Mutational analysis of a minibinder against a Lactobacillus bacteriocin immunity protein

The starting design was a 93-residue minibinder that laid its strands and adjoining loops against a largely helical face of the target, a bacteriocin immunity protein from Lactobacillus. Every structure and binding effect described here is a computational prediction, not a measurement.

Target sequence: MDIKDVVDQVKEIKEEQSDPEVAHLLEDNLYEQVLNMIASSKCSDPKSFAKEALKTKDILFRRWYA

Starting binder sequence: SVEELIRRVYRLLVDALLRDGYVDIRELAEEVRRELRRYVDEVILDILGSDVARFRLRDAKGRRYIALINTRKVKVVILNAETGKYLKFRKHQ

Binder I66, L79 and Y86 covered a hydrophobic patch formed by target L25 and L26. Beside it, binder N70, K73, K75 and K88 met the acidic target residues E16, D19 and E21. Each round mutated the parent sequence, meaning the best binder up to that point.

Round 1 changed L to F at position 48, I to S at position 66, R to Q at position 72 and L to V at position 79. L48 had rested on target Y65, I66 on L25, and L79 on L25, L26 and N29, while R72 had no stable partner. When introduced together, the mutations impaired predicted binding. F48 and V79 kept their partners, but S66 only grazed target L25, so poorer coverage of the patch may have contributed.

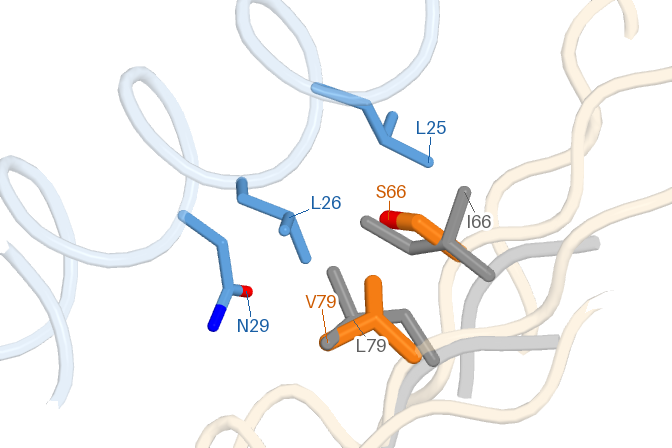
Binder L to V at position 79 and I to S at position 66 near target L25, L26 and N29, with old side chains gray, new ones orange and target residues blue. These views use one predicted model apiece and draw its polar contacts as dashes; the text follows the consensus of the predictions, so the two can differ.

Round 2 changed R to Q at position 64, I to A at position 66, N to F at position 70 and N to G at position 80. I66 had contacted target L25 and N70 had hydrogen-bonded to E21, while R64 and N80 lightly brushed target N36 and N29. With these mutations, the modelled association seemed to deteriorate sharply. The variant could not be placed reliably, possibly because hydrophobic packing and a polar bond were removed together.

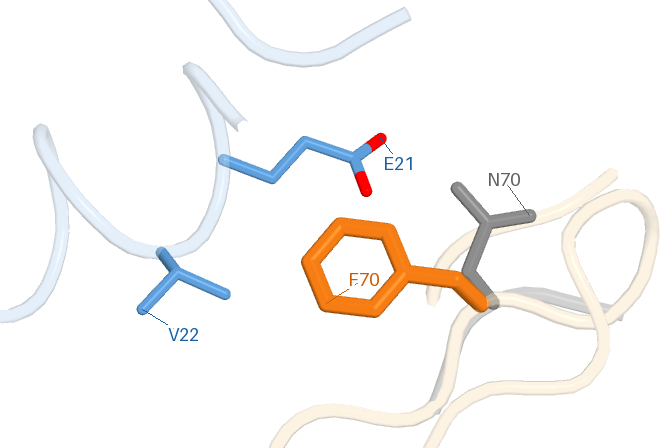
N to F at position 70, overlaid on the parent pose beside target E21 and V22.

Round 3 changed D to A at position 51, N to Y at position 70, A to Y at position 81 and T to H at position 83. N70 had bonded to target E21 and the A81 backbone to target N29, whereas D51 and T83 made only glancing contact. Following these mutations, predicted binding was greatly reduced. No dependable arrangement emerged. Three new rings may have crowded the interface, but none was tested alone.

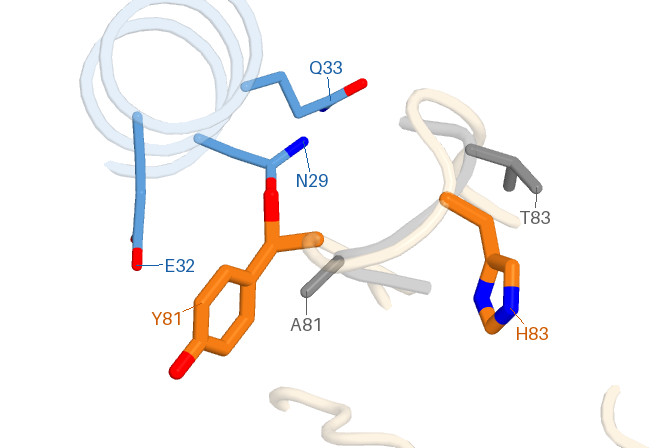
A to Y at position 81 and T to H at position 83, with target N29, E32 and Q33.

Round 4 changed E to D at position 82, a loop residue whose backbone hydrogen-bonded to target Q33. Relative to the parent sequence, this was likely neutral for predicted binding, and it was not kept. D82 made the same bond, which presumably did not depend on side-chain length.

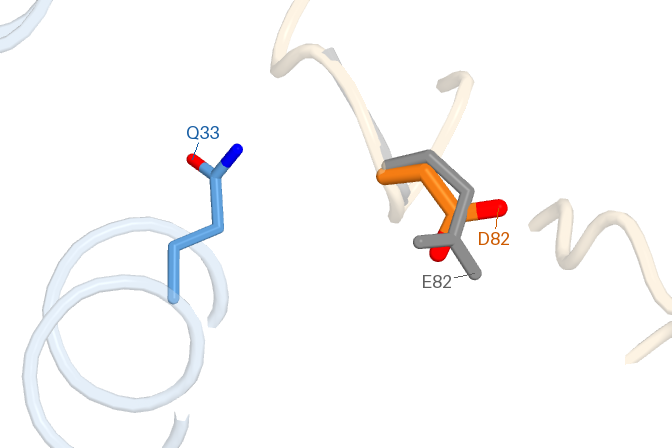
E to D at position 82, with target Q33.

Round 5 changed N to D at position 70, a hydrogen-bond partner of target E21. The change seemed to do little to computed binding and was set aside. D70 put a negative charge near E21 in place of the bond, suggesting that the asparagine had contributed little.

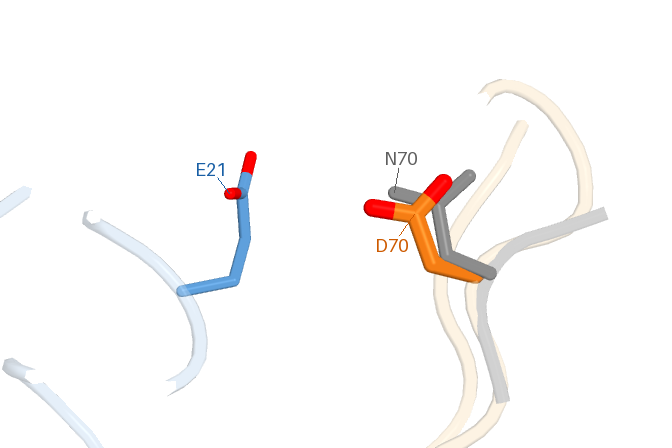
N to D at position 70, with target E21.

Round 6 changed L to F at position 48, K to D at position 75, L to Q at position 79 and Y to D at position 86. L48 had touched target Y65, K75 had formed salt bridges with target D19 and E21, and L79 and Y86 had covered the leucine patch. Computed against the parent sequence, the outcome was strongly negative. The binder's placement became uncertain, plausibly because the new acids faced an acidic surface while the patch lost its nonpolar partners.

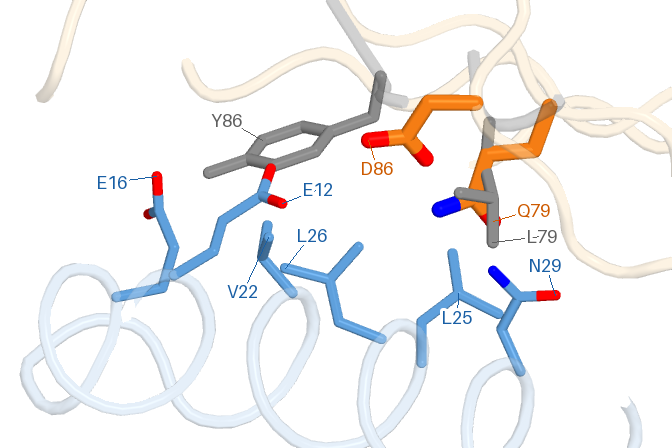
L to Q at position 79 and Y to D at position 86, with target E16, L25, L26 and N29.

Round 7 changed L to T at position 79, the strand residue lying against target L25, L26 and N29. When introduced alone, this mutation severely impaired predicted binding. T79 scarcely reached those residues, and binder R72 came near the like-charged target R62. Threonine was probably too short and polar to fill the site.

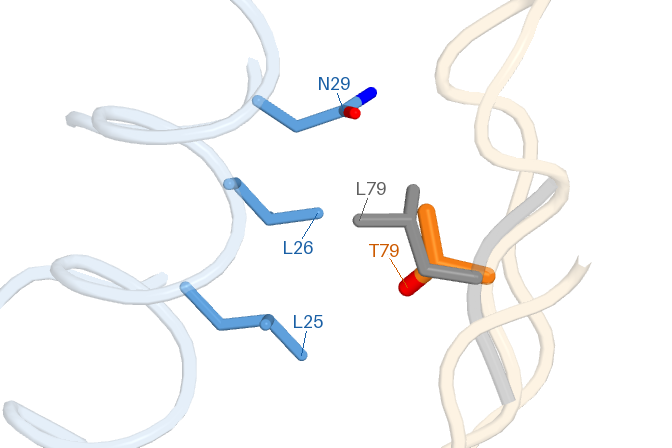
L to T at position 79, with target L25, L26 and N29.

Round 8 changed I to Q at position 66, L to E at position 68, E to Q at position 82 and G to N at position 84. The first three had contacted target L25, E21 and Q33, respectively, and G84 had skimmed the surface. With these mutations, the modelled association seemed to deteriorate greatly. E68 and N84 gained hydrogen bonds to target Y65 and N29, but binder L79 lost target L26 and binder K88 lost its bridge to E16. The new polar contacts apparently did not compensate.

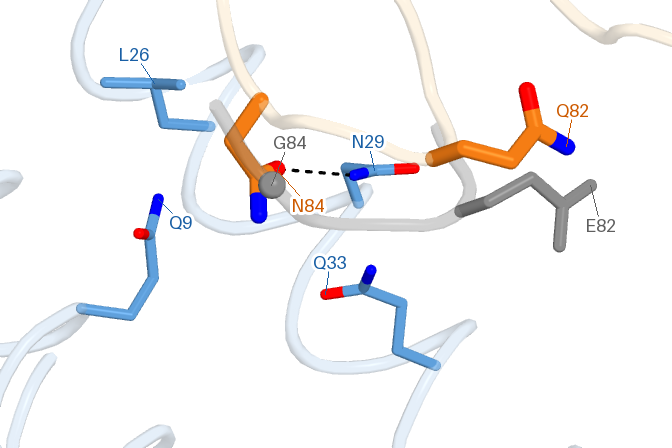
G to N at position 84 and E to Q at position 82, with target Q9, L26, N29 and Q33.

Round 9 changed Y to I at position 86, where the tyrosine had lain against target E16 and L26 and hydrogen-bonded to E16. Following this mutation, predicted binding was sharply reduced. No reliable complex was obtained. Hydrophobicity alone thus seemed insufficient, and the site probably needed the ring's reach, its hydroxyl or both.

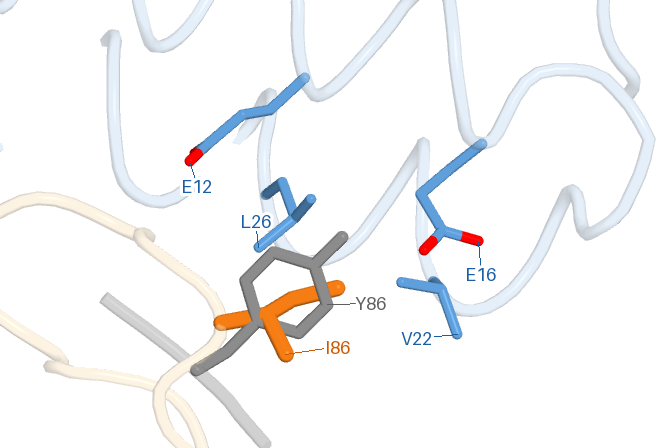
Y to I at position 86, overlaid on the parent pose beside target E12, E16, V22 and L26.

Round 10 changed R to D at position 72, a loop residue without a persistent target contact. The reversal was likely neutral for computed binding, and the parent sequence stood. D72 also found no partner, which may explain the tolerance.

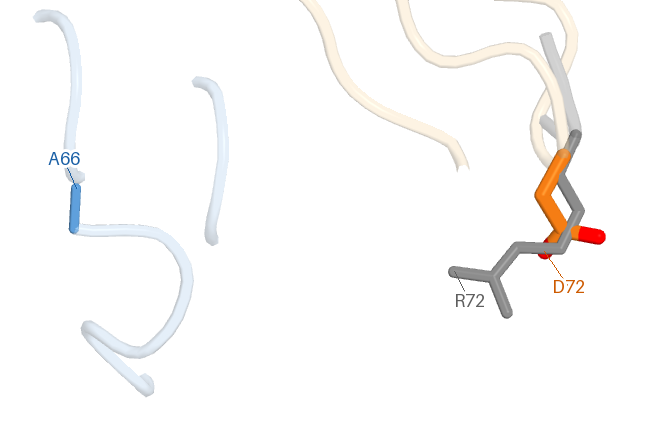
R to D at position 72, with target A66.

Round 11 changed V to L at position 52, L to F at position 68, R to V at position 72 and E to R at position 82. L68 had pressed against target E21 and E82 had bonded to target Q33, while V52 made slight contact and R72 none that lasted. The combination seemed to hurt predicted binding badly. It gave no trustworthy placement, leaving crowding by the larger L52 and F68 as only a possibility.

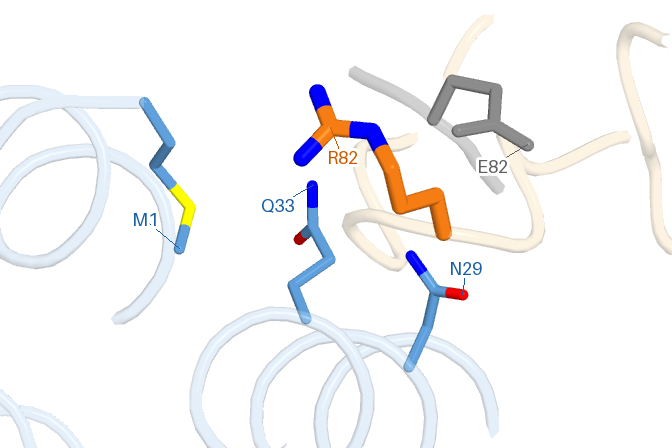
E to R at position 82, overlaid on the parent pose beside target M1, N29 and Q33.

Round 12 changed D to S at position 24, a loop residue that did not engage the target. Computed against the parent sequence, the outcome was flat, and the mutation was dropped. S24 likewise made no lasting contact.

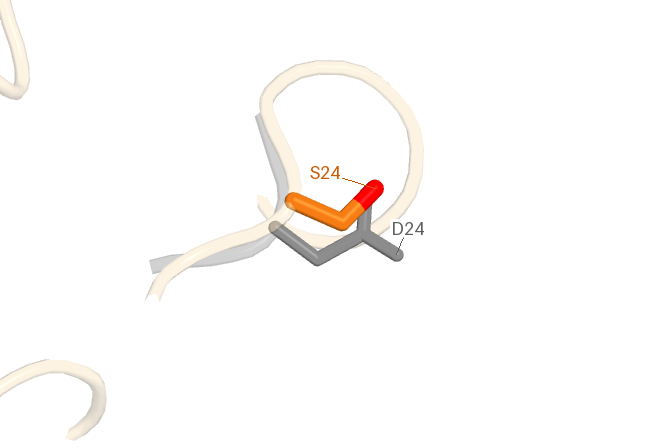
D to S at position 24, with no target residue close enough to draw.

Round 13 changed N to Q at position 70, lengthening the amide that bonded to target E21. When introduced into the binder, this improved predicted binding, and the variant became the parent sequence. Q70 hydrogen-bonded to both target D19 and E21, probably because of its extra methylene. Binder V52 and L68 gained packing on target E21 and V22, respectively. These gains apparently outweighed the approach of binder D51 to target E21 and the loss of some contact between binder lysines and target D19.

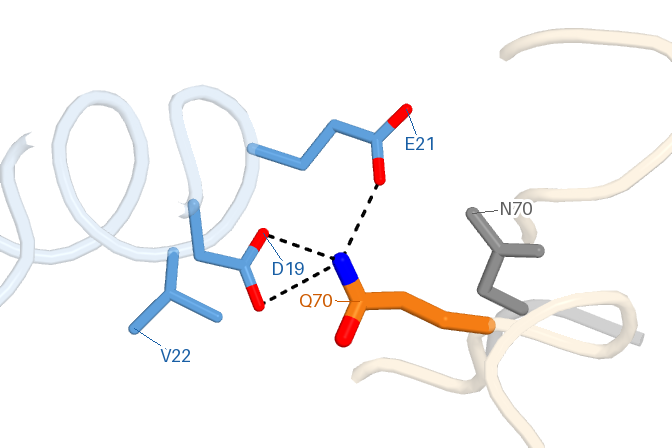
N to Q at position 70, with target D19, E21 and V22.

Round 14 changed I to L at position 6, R to E at position 7, L to V at position 57 and Q to R at position 70. Only Q70 had engaged the target, at D19 and E21. With these mutations, the modelled association seemed to deteriorate severely. R70 formed salt bridges with both acids, but the packing just gained by binder V52 and L68 disappeared. Arginine may have been too bulky, although the other mutations could have disturbed the fold.

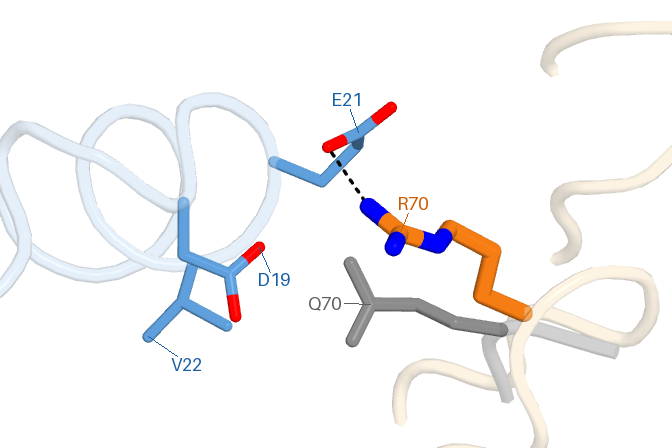
Q to R at position 70, with target D19, E21 and V22.

Round 15 changed A to I at position 67, Q to D at position 70, K to T at position 75 and A to K at position 81. A67 had lacked a partner, whereas Q70 had bonded to target D19 and E21, K75 to D19, and the A81 backbone to N29. Following these mutations, predicted binding was reduced. K81 added a salt bridge to target E32, but T75 lost contact and D70 faced the like-charged target E21. Losses at the acidic site probably dominated.

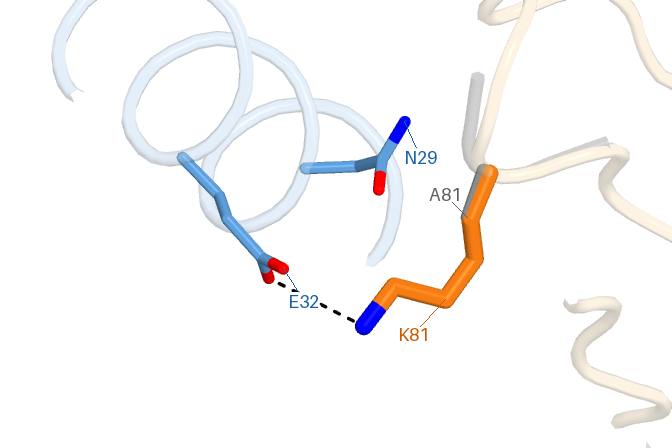
A to K at position 81, with target N29 and E32.

Round 16 changed L to F at position 48, K to Y at position 73, K to R at position 75 and E to L at position 82. L48 and E82 had contacted target Y65 and Q33, both lysines had paired with target D19, and K73 also with E21. Relative to the parent sequence, the set was likely detrimental to predicted binding. F48, R75 and L82 preserved their contacts, and F48 also reached target W64. Y73 merely grazed target D19, making its lost salt bridges a plausible cause.

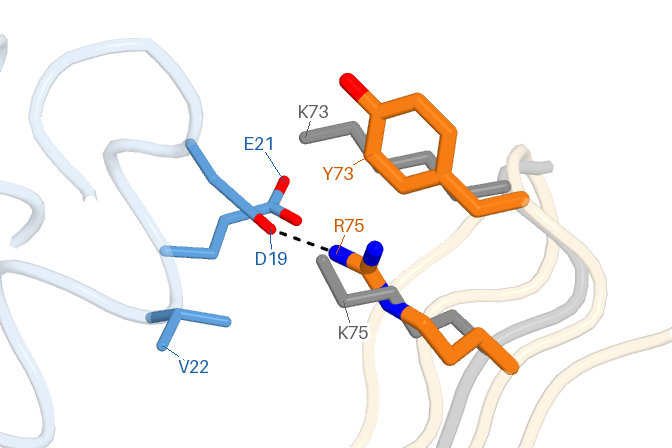
K to Y at position 73 and K to R at position 75, with target D19, E21 and V22.

Round 17 changed L to M at position 68, Q to E at position 70, E to R at position 82 and Y to K at position 86. L68 had covered target E21, V22 and L25, Q70 had bonded to D19 and E21, E82 to Q33, and Y86 had engaged E16 and L26. The changes seemed to hurt computed binding greatly. M68 kept its packing and K86 bridged to target E12 and E16, but E70 sat near target D19 and binder K73 lost its bridge to E21. Charge repulsion and the missing ring may both have mattered.

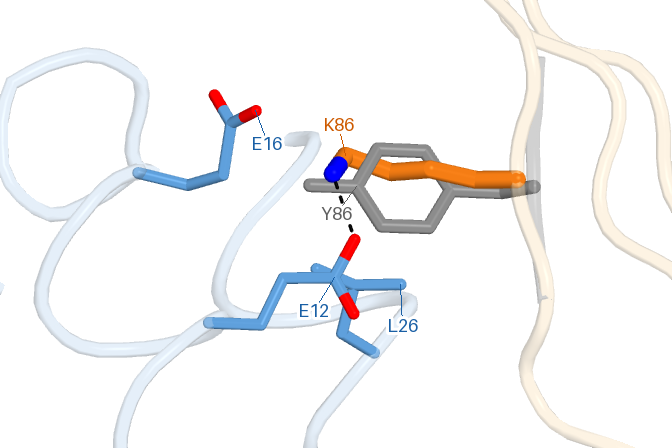
Y to K at position 86, with target E12, E16 and L26.

Round 18 changed L to R at position 18, L to F at position 28, E to R at position 30 and R to K at position 56. None had touched the target consistently. Computed against the parent sequence, the outcome was positive for binding, and all four were carried forward. The new residues also stayed off the target, although binder R54 now rested on target L25. The effect was presumably indirect, and the contacts did not identify the mutation responsible.

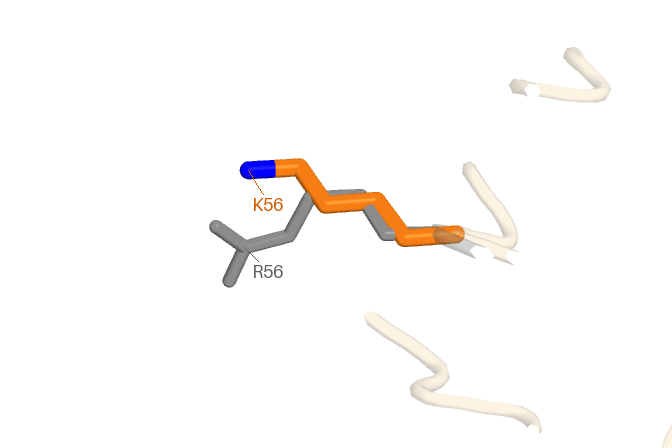
R to K at position 56, with no target residue close enough to draw.

Round 19 changed Q to K at position 70, replacing the amide bonded to target D19 and E21. When introduced alone, this impaired predicted binding. K70 formed salt bridges with both acids, yet binder R54 and L68 lost their packing on target L25. As with arginine, a longer charged side chain appeared to cost packing nearby.

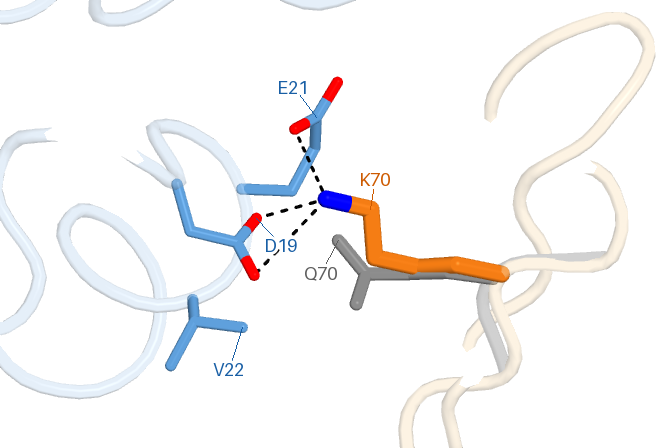
Q to K at position 70, with target D19, E21 and V22.

The best design came from round 18 and combined R18, F28, R30 and K56 with Q70 from round 13. Its interface was modelled with confidence, and its predicted binding was far better than that of the starting design.

Final binder sequence: SVEELIRRVYRLLVDALRRDGYVDIREFAREVRRELRRYVDEVILDILGSDVARFKLRDAKGRRYIALIQTRKVKVVILNAETGKYLKFRKHQ

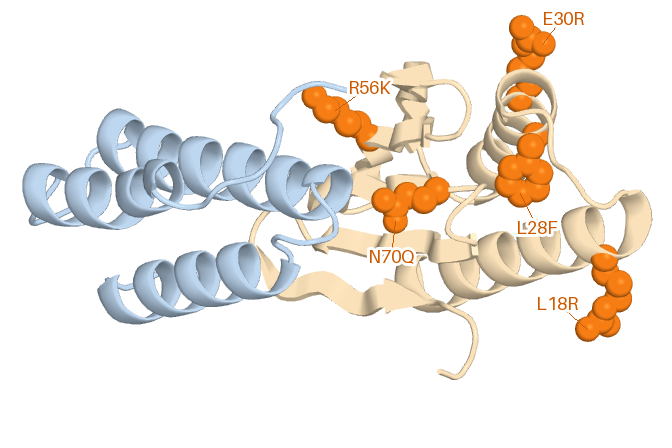
The final complex, with the target pale blue, the binder pale orange and side chains that differ from the start as orange spheres.

Overall, the predictions favored a binder that covered target L25 and L26 while complementing the neighboring acids. Single mutations gave the clearest support for leucine at binder position 79, tyrosine at 86 and glutamine at 70, whose neutral amide reached both target D19 and E21. Combined mutations suggested, less firmly, keeping aliphatic residues at 66 and 68 and positive charges at 73 and 75. Binder K88 paired with target E16 but was never varied, and the four mutations outside the interface were supported only as a set. The predictions argued against small or polar replacements over the leucine patch, against removing positive charge opposite target D19 and E21, and against new salt bridges made at the expense of packing.